# Nanobody design against Sphingomonas acylphosphatase

Target, acylphosphatase from Sphingomonas: MAAHRIIVTGKVQGVGYRNWTVTRARVLGITGYVRNSGKSVEVVVSGDDAEVEKMIQLLHEGPALARVDNVEIHAANDARLKGFTKRLGA

Starting nanobody, numbered sequentially along the chain: EVQLVESGGGLVQAGGSLRLFCAASGFIFRFYPMAWLRQAPGKRREWVALIFLLGDTEYAKSVKDRFTISRDNAKNTVSLQMNSLKPEDTAIYFCAKLANSGPGSVSSWGQGTQVTVSS

A model of the two together, with the target as the first chain:
């Protein structure tokens, strides 16, 4: 299973995006993490292809208070991620 | 580098059919919503059809039930099957990558392919 790094820009900090992401990833069985990164949100996901595609579609939408302007998705190294956690921002 | 290359345009008589293709590269295709837009002479560019990551679709009212958008994630292609064509469908058609799930969120589009429908 490949990992993906996702950068979400817009009105995405201070709107519950990270907690919402953790909840949705755990329901889908996605491993990885979410953190603030500058003014953006960085999400790293790994899991079954079908569940990762569902997660990424959710990230395009975001929670009700967010305004998602762009979602940029890159391949990431397989870090053998365990669980899904909120991490400190960079 | 994002690249979107449209093909399949041409001249067709009213009532006819045409299938457009879009080859995508430079991004992880299966993770982005995709769309077709069109621009008729002297008119603003308008959205035509939208396809989400999981295959759900939306259509502009003017083309609903006549056009079908589809995607092939293995080949990185988007297609638009256009049936029951009308002279009003004459336009340059553009394949588009969306930045988010909304039809107004185009982040990239191609050079377009001309569709001309004669009466």
């Amino acid at each position: 299973m490949a990992a993906h790094r996702i950068i979400v820009t817009g009105k995405v900090q201070g709107v519950g995006y990270r907690n919402w992401t953790v909840t949705r990833a755990r329901v889908l069985g996605i491993t990885g993490y979410v953190r603030n990164s500058g003014k953006s949100v960085e999400v790293v996901v790994s899991g079954d292809d079908a569940e990762v595609e569902k997660m990424i579609q959710l990230l395009h939408e975001g929670p009700a208070l967010a305004r998602v302007d762009n979602v940029e998705i890159h391949a990431a190294n397989d870090a053998r991620l365990k669980g899904f956690t909120k991490r400190l921002g960079a | 580098e994002v690249q979107l290359v449209e093909s399949g345009g041409g001249l067709v008589q009213a009532g006819g059919s045409l299938r457009l293709f879009c080859a995508a590269s430079g991004f992880i295709f299966r993770f982005y919503p995709m769309a077709w837009l069109r621009q008729a002479p002297g008119k603003r560019r308008e959205w035509v059809a939208l396809i989400f990551l999981l295959g759900d679709t939306e259509y502009a009212k003017s083309v609903k039930d006549r056009f079908t958008i589809s995607r092939d994630n293995a080949k990185n292609t988007v297609s638009l099957q256009m049936n029951s064509l009308k002279p009003e469908d004459t336009a340059i058609y553009f394949c588009a990558k969306l930045a988010n799930s909304g039809p107004g969120s185009v982040s990239s589009w191609g050079q377009g392919t001309q569709v001309t429908v004669s009466s």

All structures and binding outcomes here are predictions, with no measured affinities behind them.

## 1. D56I/S101N

D56I/S101N ranks higher than the starting design and becomes the running best. The start has no reliably modelled binding position, whereas this mutant docks, with Asn101 in CDR3 against target His60. Binder Ile56 in CDR2 makes no lasting contact. Removing an aspartate may ease the approach to an acidic surface, but the two effects cannot be separated.

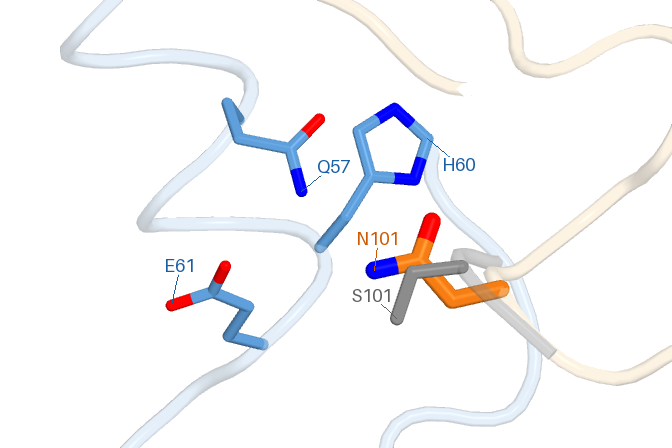
S101N beside target Gln57, His60 and Glu61, with the old side chain gray, the new one orange and target residues blue. The close-ups each come from a single predicted structure, whose polar contacts are dashed; a bond that most other predictions lack is treated as absent in the text.

## 2. P33Y/N100S/S107A

The calculation strongly disfavors P33Y/N100S/S107A. In the running best, binder Pro33 rests on target His60, binder Asn100 hydrogen-bonds to the backbone of target Val68 and Asp69, and binder Ser107 has no consistent partner. The mutant cannot be placed reliably, so its contacts do not reveal which change is responsible.

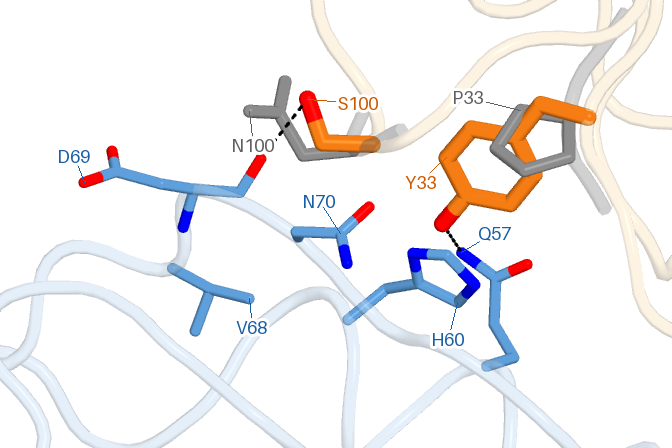
P33Y/N100S with target Gln57, His60, Val68 and Asp69.

## 3. Y32Q/L54N

Y32Q/L54N is predicted to be very damaging. Binder Tyr32 lies against target Ile73 and hydrogen-bonds to its backbone, while binder Leu54 covers Glu53, Lys54 and Gln57 on the target helix. With amides at both positions, no convincing complex emerges, perhaps because too much nonpolar surface is lost.

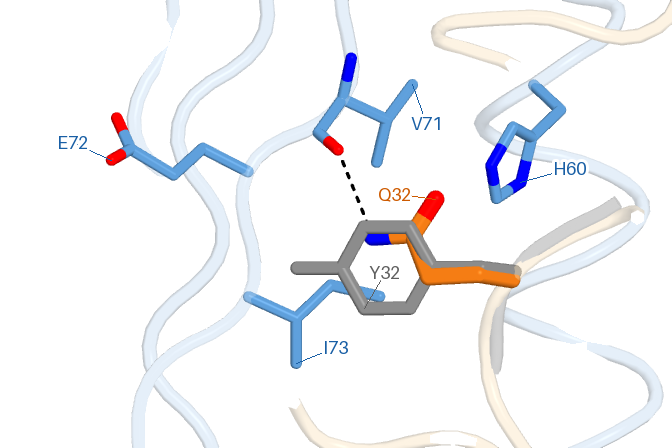
Y32Q near target Val71, Glu72 and Ile73.

## 4. P33Y/F52K/N100S

P33Y/F52K/N100S is predicted to be highly advantageous and is carried forward. Where proline met only target His60, binder Tyr33 lies against Gln57 and His60 and hydrogen-bonds to Gln57 and Glu61. Binder Phe52, which grazed target Gln57, gives way to a lysine that forms a salt bridge with target Glu61. Binder Ser100 stays against target Val68 and Asp69 without the asparagine's hydrogen bonds, and binder Ile28 gains contact with target His74.

Mutant 2 shares P33Y/N100S, so the difference lies in adding F52K, keeping Ser107, or both. The new charge pair is a plausible explanation.

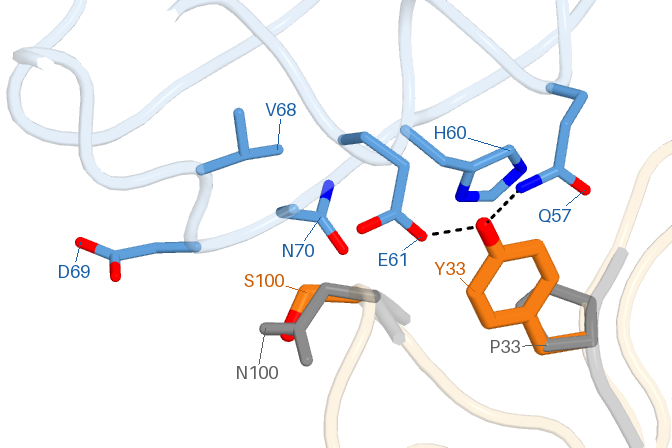
P33Y/N100S with target Gln57, His60, Glu61, Val68 and Asp69.

## 5. F31W/L53H

F31W/L53H ranks far lower than the running best. Binder Phe31 sits in a largely hydrophobic patch between helix and strands, formed by target His4, Val52, Ile56 and Ile73. Binder Leu53 leans on target Glu53, Ile56 and Gln57. The mutant has no dependable docking, suggesting that this region resists a larger ring, a more polar neighbor, or both.

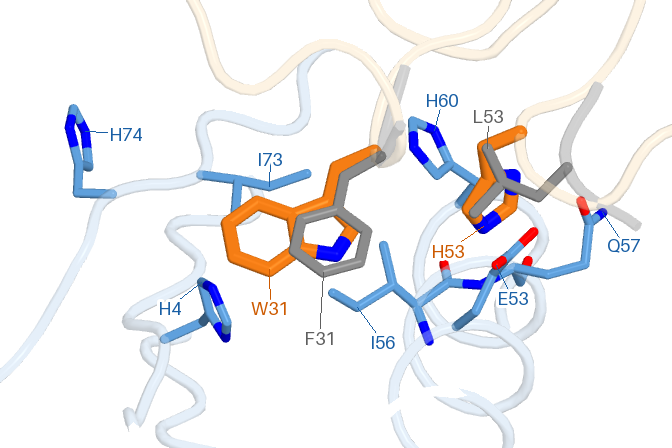
F31W/L53H laid onto the earlier pose, with target His4, Glu53, Ile56, Gln57 and Ile73.

## 6. Y33P/I56N/G104N

Y33P/I56N/G104N is predicted to be very harmful. Restoring binder Pro33 keeps contact with target His60 but gives up the hydrogen bonds to Gln57 and Glu61. Binder Asn56 gains a hydrogen bond to target Gln57, while binder Asn104 finds no regular partner. Binder Ile28 also leaves target Ile73 and His74. Losing the tyrosine is a likely cost, though it is not isolated.

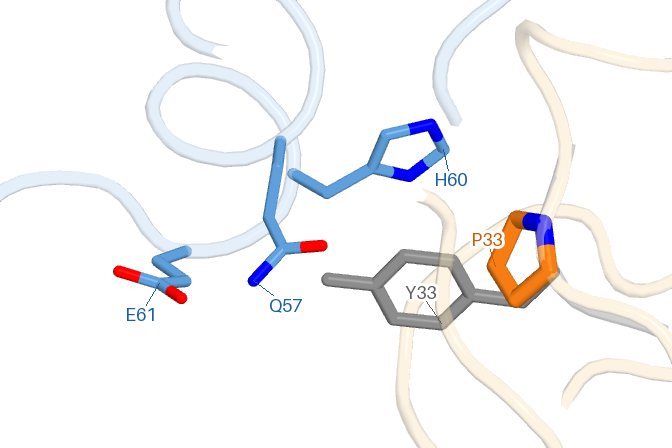
Y33P beside target Gln57, His60 and Glu61.

## 7. F31H/N101D

F31H/N101D is heavily disfavored by the calculation, which finds no trustworthy binding position. Histidine puts a polar ring where binder Phe31 meets the hydrophobic patch. Binder Asn101 hydrogen-bonds to the backbone of target His60; aspartate cannot act as a donor and would bring negative charge near target Glu61. Either change could explain the result.

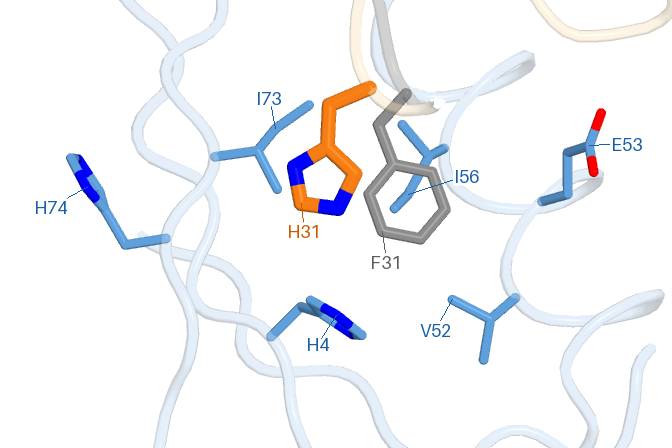
F31H laid onto the earlier pose, among target His4, Val52, Ile56 and Ile73.

## 8. L53K/N101R

With L53K/N101R, the design ranks much lower and loses its defined placement. Positive charges might seem suited to target Glu53 and Glu61. However, binder Leu53 also touches the nonpolar target Ile56, where lysine is probably a poor match, and a long arginine may not reproduce the bond from binder Asn101 to the target backbone.

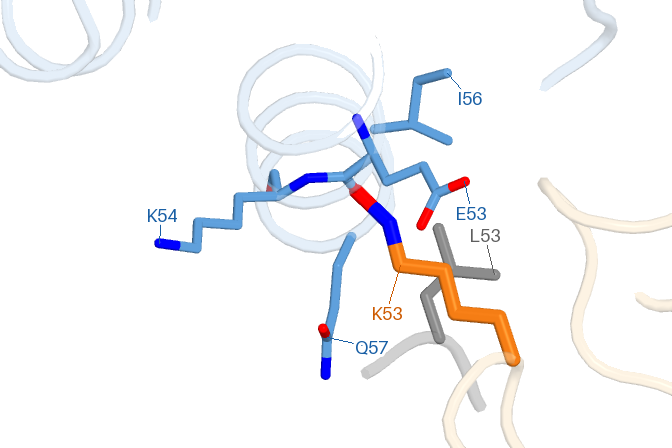
L53K with target Glu53, Lys54, Ile56 and Gln57.

## 9. F31W/L53I

F31W/L53I is predicted to be severely damaging. Binder Trp31 keeps the phenylalanine's partners and adds target Glu53, and binder Ile53 keeps those of the leucine. Elsewhere, binder Arg30 gains a salt bridge with target Glu53, but binder Ile28 loses target Ile73 and His74, and binder Tyr33 loses its hydrogen bond to target Gln57. The bulkier ring may be shifting CDR1, so touching more of the target need not mean a better fit.

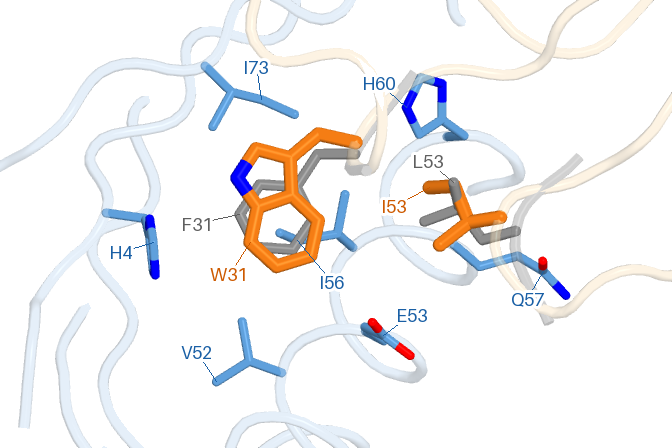
F31W/L53I with target His4, Val52, Glu53, Ile56, Gln57 and Ile73.

## 10. R30Y/F31V

R30Y/F31V ranks far lower, with no credible complex. Binder Arg30 only brushes target His4 in the running best, whereas binder Phe31 spans the hydrophobic patch. Valine is nonpolar but probably too short to replace the ring. Losing the arginine's charge may also matter.

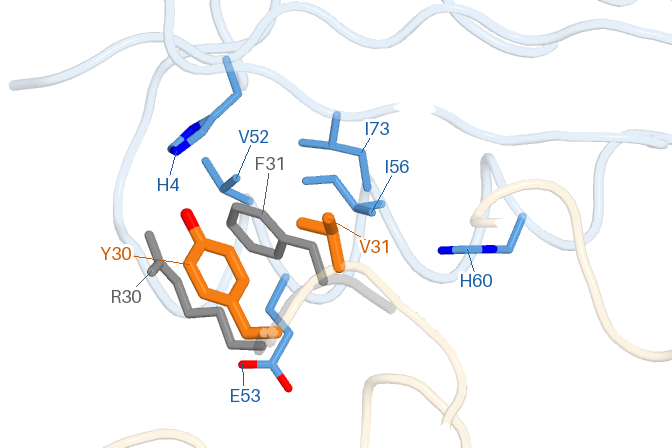
R30Y/F31V laid onto the earlier pose, with target His4, Val52, Glu53, Ile56 and Ile73.

## 11. F31Y/A99G/S100K

The calculation sharply disfavors F31Y/A99G/S100K. Binder Tyr31 still occupies the patch but loses the hydrogen bond from its backbone to target His60. Binder Ala99 touches target Asn70 and pairs backbone to backbone with Val71, while glycine here does neither. Binder Lys100 merely skims target Asp69 and Asn70, where serine sat against Val68 and Asp69. Both CDR1 and CDR3 appear to loosen.

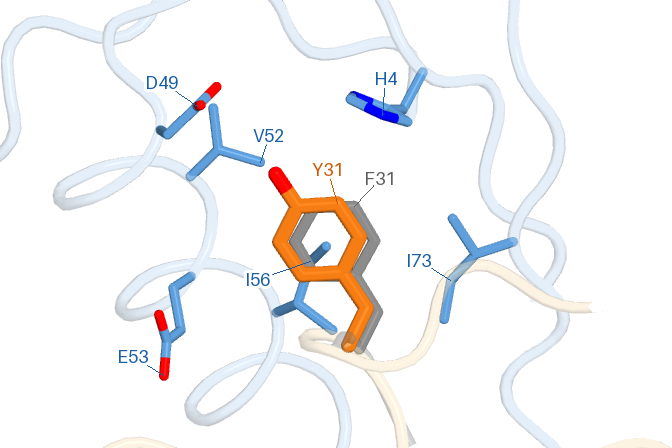
F31Y among target His4, Val52, Glu53, Ile56 and Ile73.

## 12. Y33P/I56G/A99G

Y33P/I56G/A99G is predicted to be highly harmful. Binder Pro33 again lacks the hydrogen bonds to target Gln57 and Glu61, and binder Gly56 gives up a marginal contact with Gln57. Binder Gly99 retains the backbone pairing with target Val71 this time and bonds to His60, but leaves Asn70. The parallel with mutant 6 points to the missing tyrosine, although added glycine flexibility could contribute.

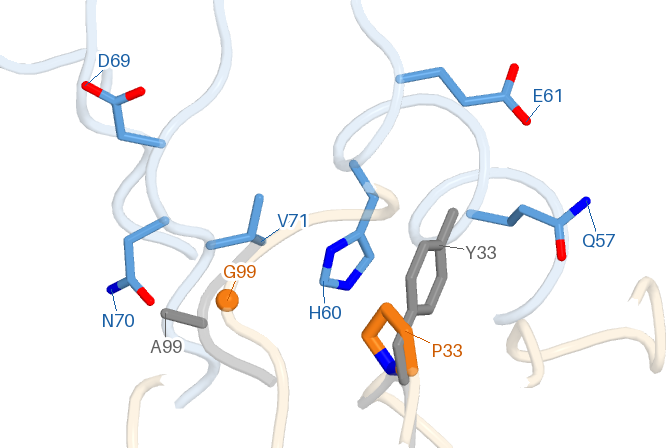
Y33P/A99G with target Gln57, His60, Glu61, Asn70 and Val71.

## 13. A99I/N101K

A99I/N101K ranks lower than the running best. Binder Ile99 preserves the alanine's contacts with target Asn70 and Val71 and adds none. Binder Lys101 loses the hydrogen bond to the backbone of target His60 and only grazes His60 and Glu61, forming no salt bridge. That lost bond seems the likelier cause.

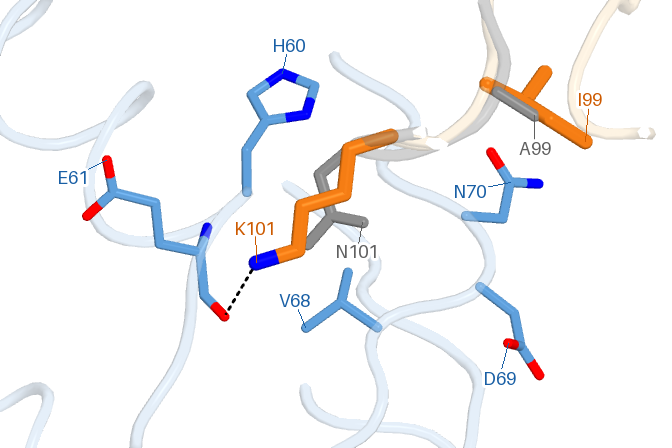
A99I/N101K near target His60, Glu61 and Asn70.

## 14. I28L/L53I

I28L/L53I is predicted to be helpful and becomes the running best. Each position keeps its partners: target Ile73 and His74 for binder Leu28, and target Glu53, Ile56 and Gln57 for binder Ile53. Nearby, binder Arg30 gains salt bridges with target Asp49 and Glu53, while binder Tyr33 settles against target Glu61 and loses its hydrogen bond to Gln57. Altered branching at the same size may seat the loops better on the helix.

This result also makes F31W the likelier problem in mutant 9, which shares L53I.

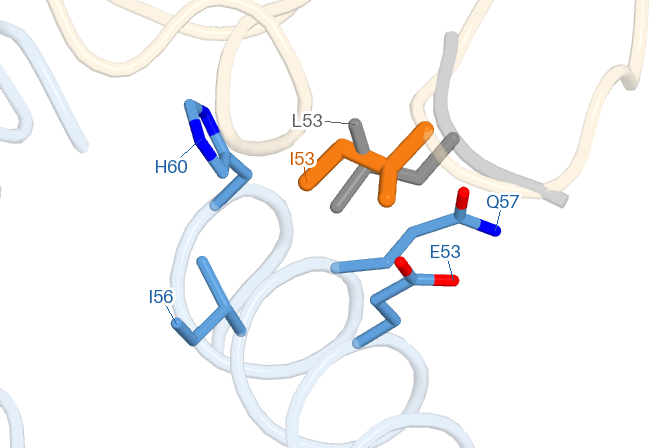
L53I against target Glu53, Ile56 and Gln57.

## 15. R30S/Y32R/I53V

R30S/Y32R/I53V is strongly disfavored, and its placement on the target becomes uncertain. Binder Ser30 cannot form the salt bridges with target Asp49 and Glu53, binder Arg32 lacks the ring that lay on target Ile73, and binder Val53 offers the helix less surface. Any of these losses could contribute.

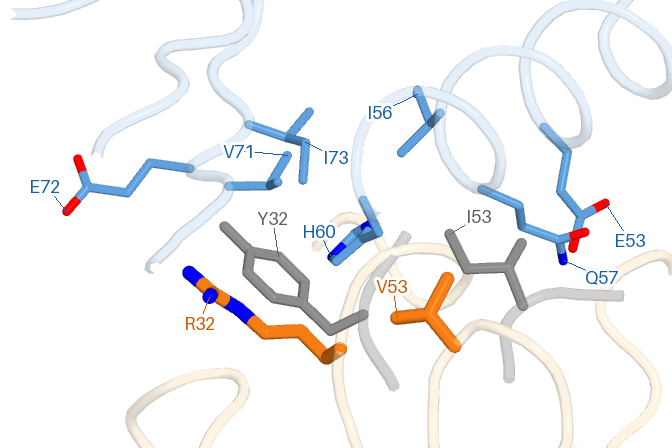
Y32R/I53V with target Glu53, Ile56, Gln57 and Ile73.

## 16. L28W/Y33N

L28W/Y33N ranks much lower. Binder Trp28 stays on target Ile73 but trades His74 for His4 and Ala75. Binder Asn33 hardly reaches target His60 and loses Gln57 and Glu61. The links from binder Arg30, Lys52 and Asn101 to target Asp49, Glu61 and His60, respectively, also disappear, suggesting a disturbance across all three loops.

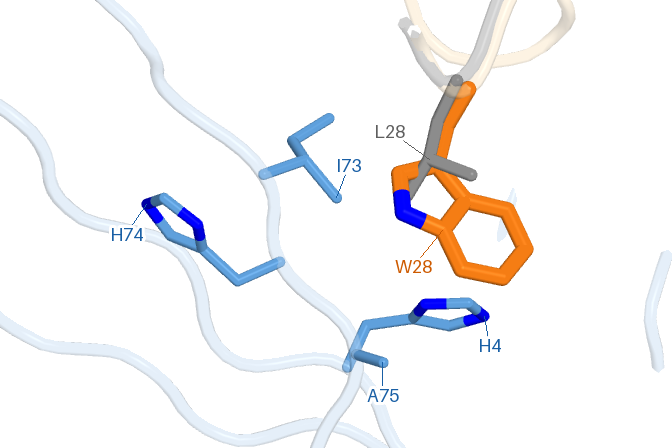
L28W beside target His4, Ile73, His74 and Ala75.

## 17. L28I/I56T

L28I/I56T is predicted to be tolerated, ranking about level, and the running best is unchanged. Binder Ile28 meets target Ile73 and His74 as leucine does. Binder Thr56 drops a faint contact with target Gln57, and binder Tyr33 no longer rests against target Glu61. Since reverting position 28 appears harmless, L53I probably supplies the gain in mutant 14, unless I56T masks a cost here.

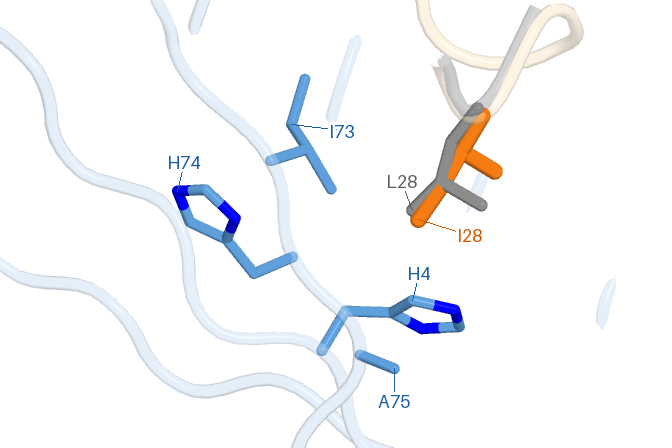
L28I beside target His4, Ile73, His74 and Ala75.

## The final design

Mutant 14 is the best overall and ranks far higher than the start, with a confidently predicted interface. It carries I28L/P33Y/F52K/L53I/D56I/N100S/S101N.

Final sequence: EVQLVESGGGLVQAGGSLRLFCAASGFLFRFYYMAWLRQAPGKRREWVALIKILGITEYAKSVKDRFTISRDNAKNTVSLQMNSLKPEDTAIYFCAKLASNGPGSVSSWGQGTQVTVSS

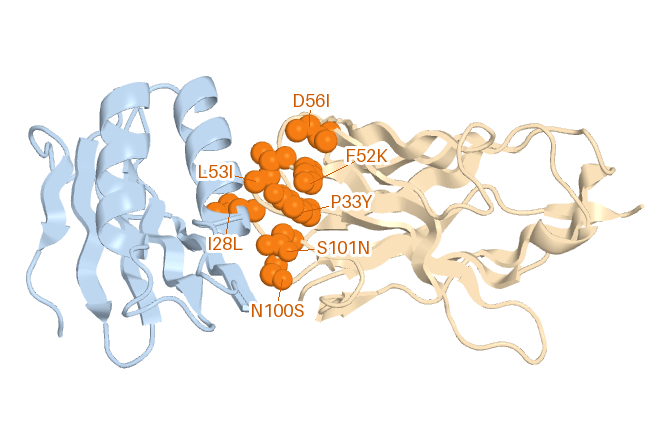
The final complex, with the target pale blue, the binder pale orange and side chains that differ from the start as orange spheres.

## What this target wants from a binder

The predictions favor a closely fitted nonpolar center with polar contacts around it. Every mutant combines changes, so preferences at single positions are inferences.

At the center, they favor binder Phe31 in the patch of target His4, Val52, Ile56 and Ile73. Binder Tyr32 and a leucine or isoleucine at position 28 cover the strand around target Ile73, while binder Ile53 and Leu54 supply medium-sized aliphatic surfaces for the helix.

Around this, they favor positive charge where it can pair with an acid: binder Arg30 with target Asp49 and Glu53, and binder Lys52 with target Glu61. Binder Tyr33 offers the helix both a ring and a hydroxyl. In CDR3, compact Ala99, Ser100 and Asn101 hydrogen-bond to the target backbone at Val71, Val68 and His60, respectively. Binder position 56 is peripheral and appears to accept isoleucine or threonine.

The predictions disfavor mutants that make binder Phe31 larger, smaller or more polar, replace Tyr32 or Tyr33, put polar residues at 53 or 54, introduce glycine at 99, or place a charge at 100 or 101. An acidic target surface alone is not a reason to add lysine or arginine where the binder already has a nonpolar contact or a hydrogen bond to the target backbone.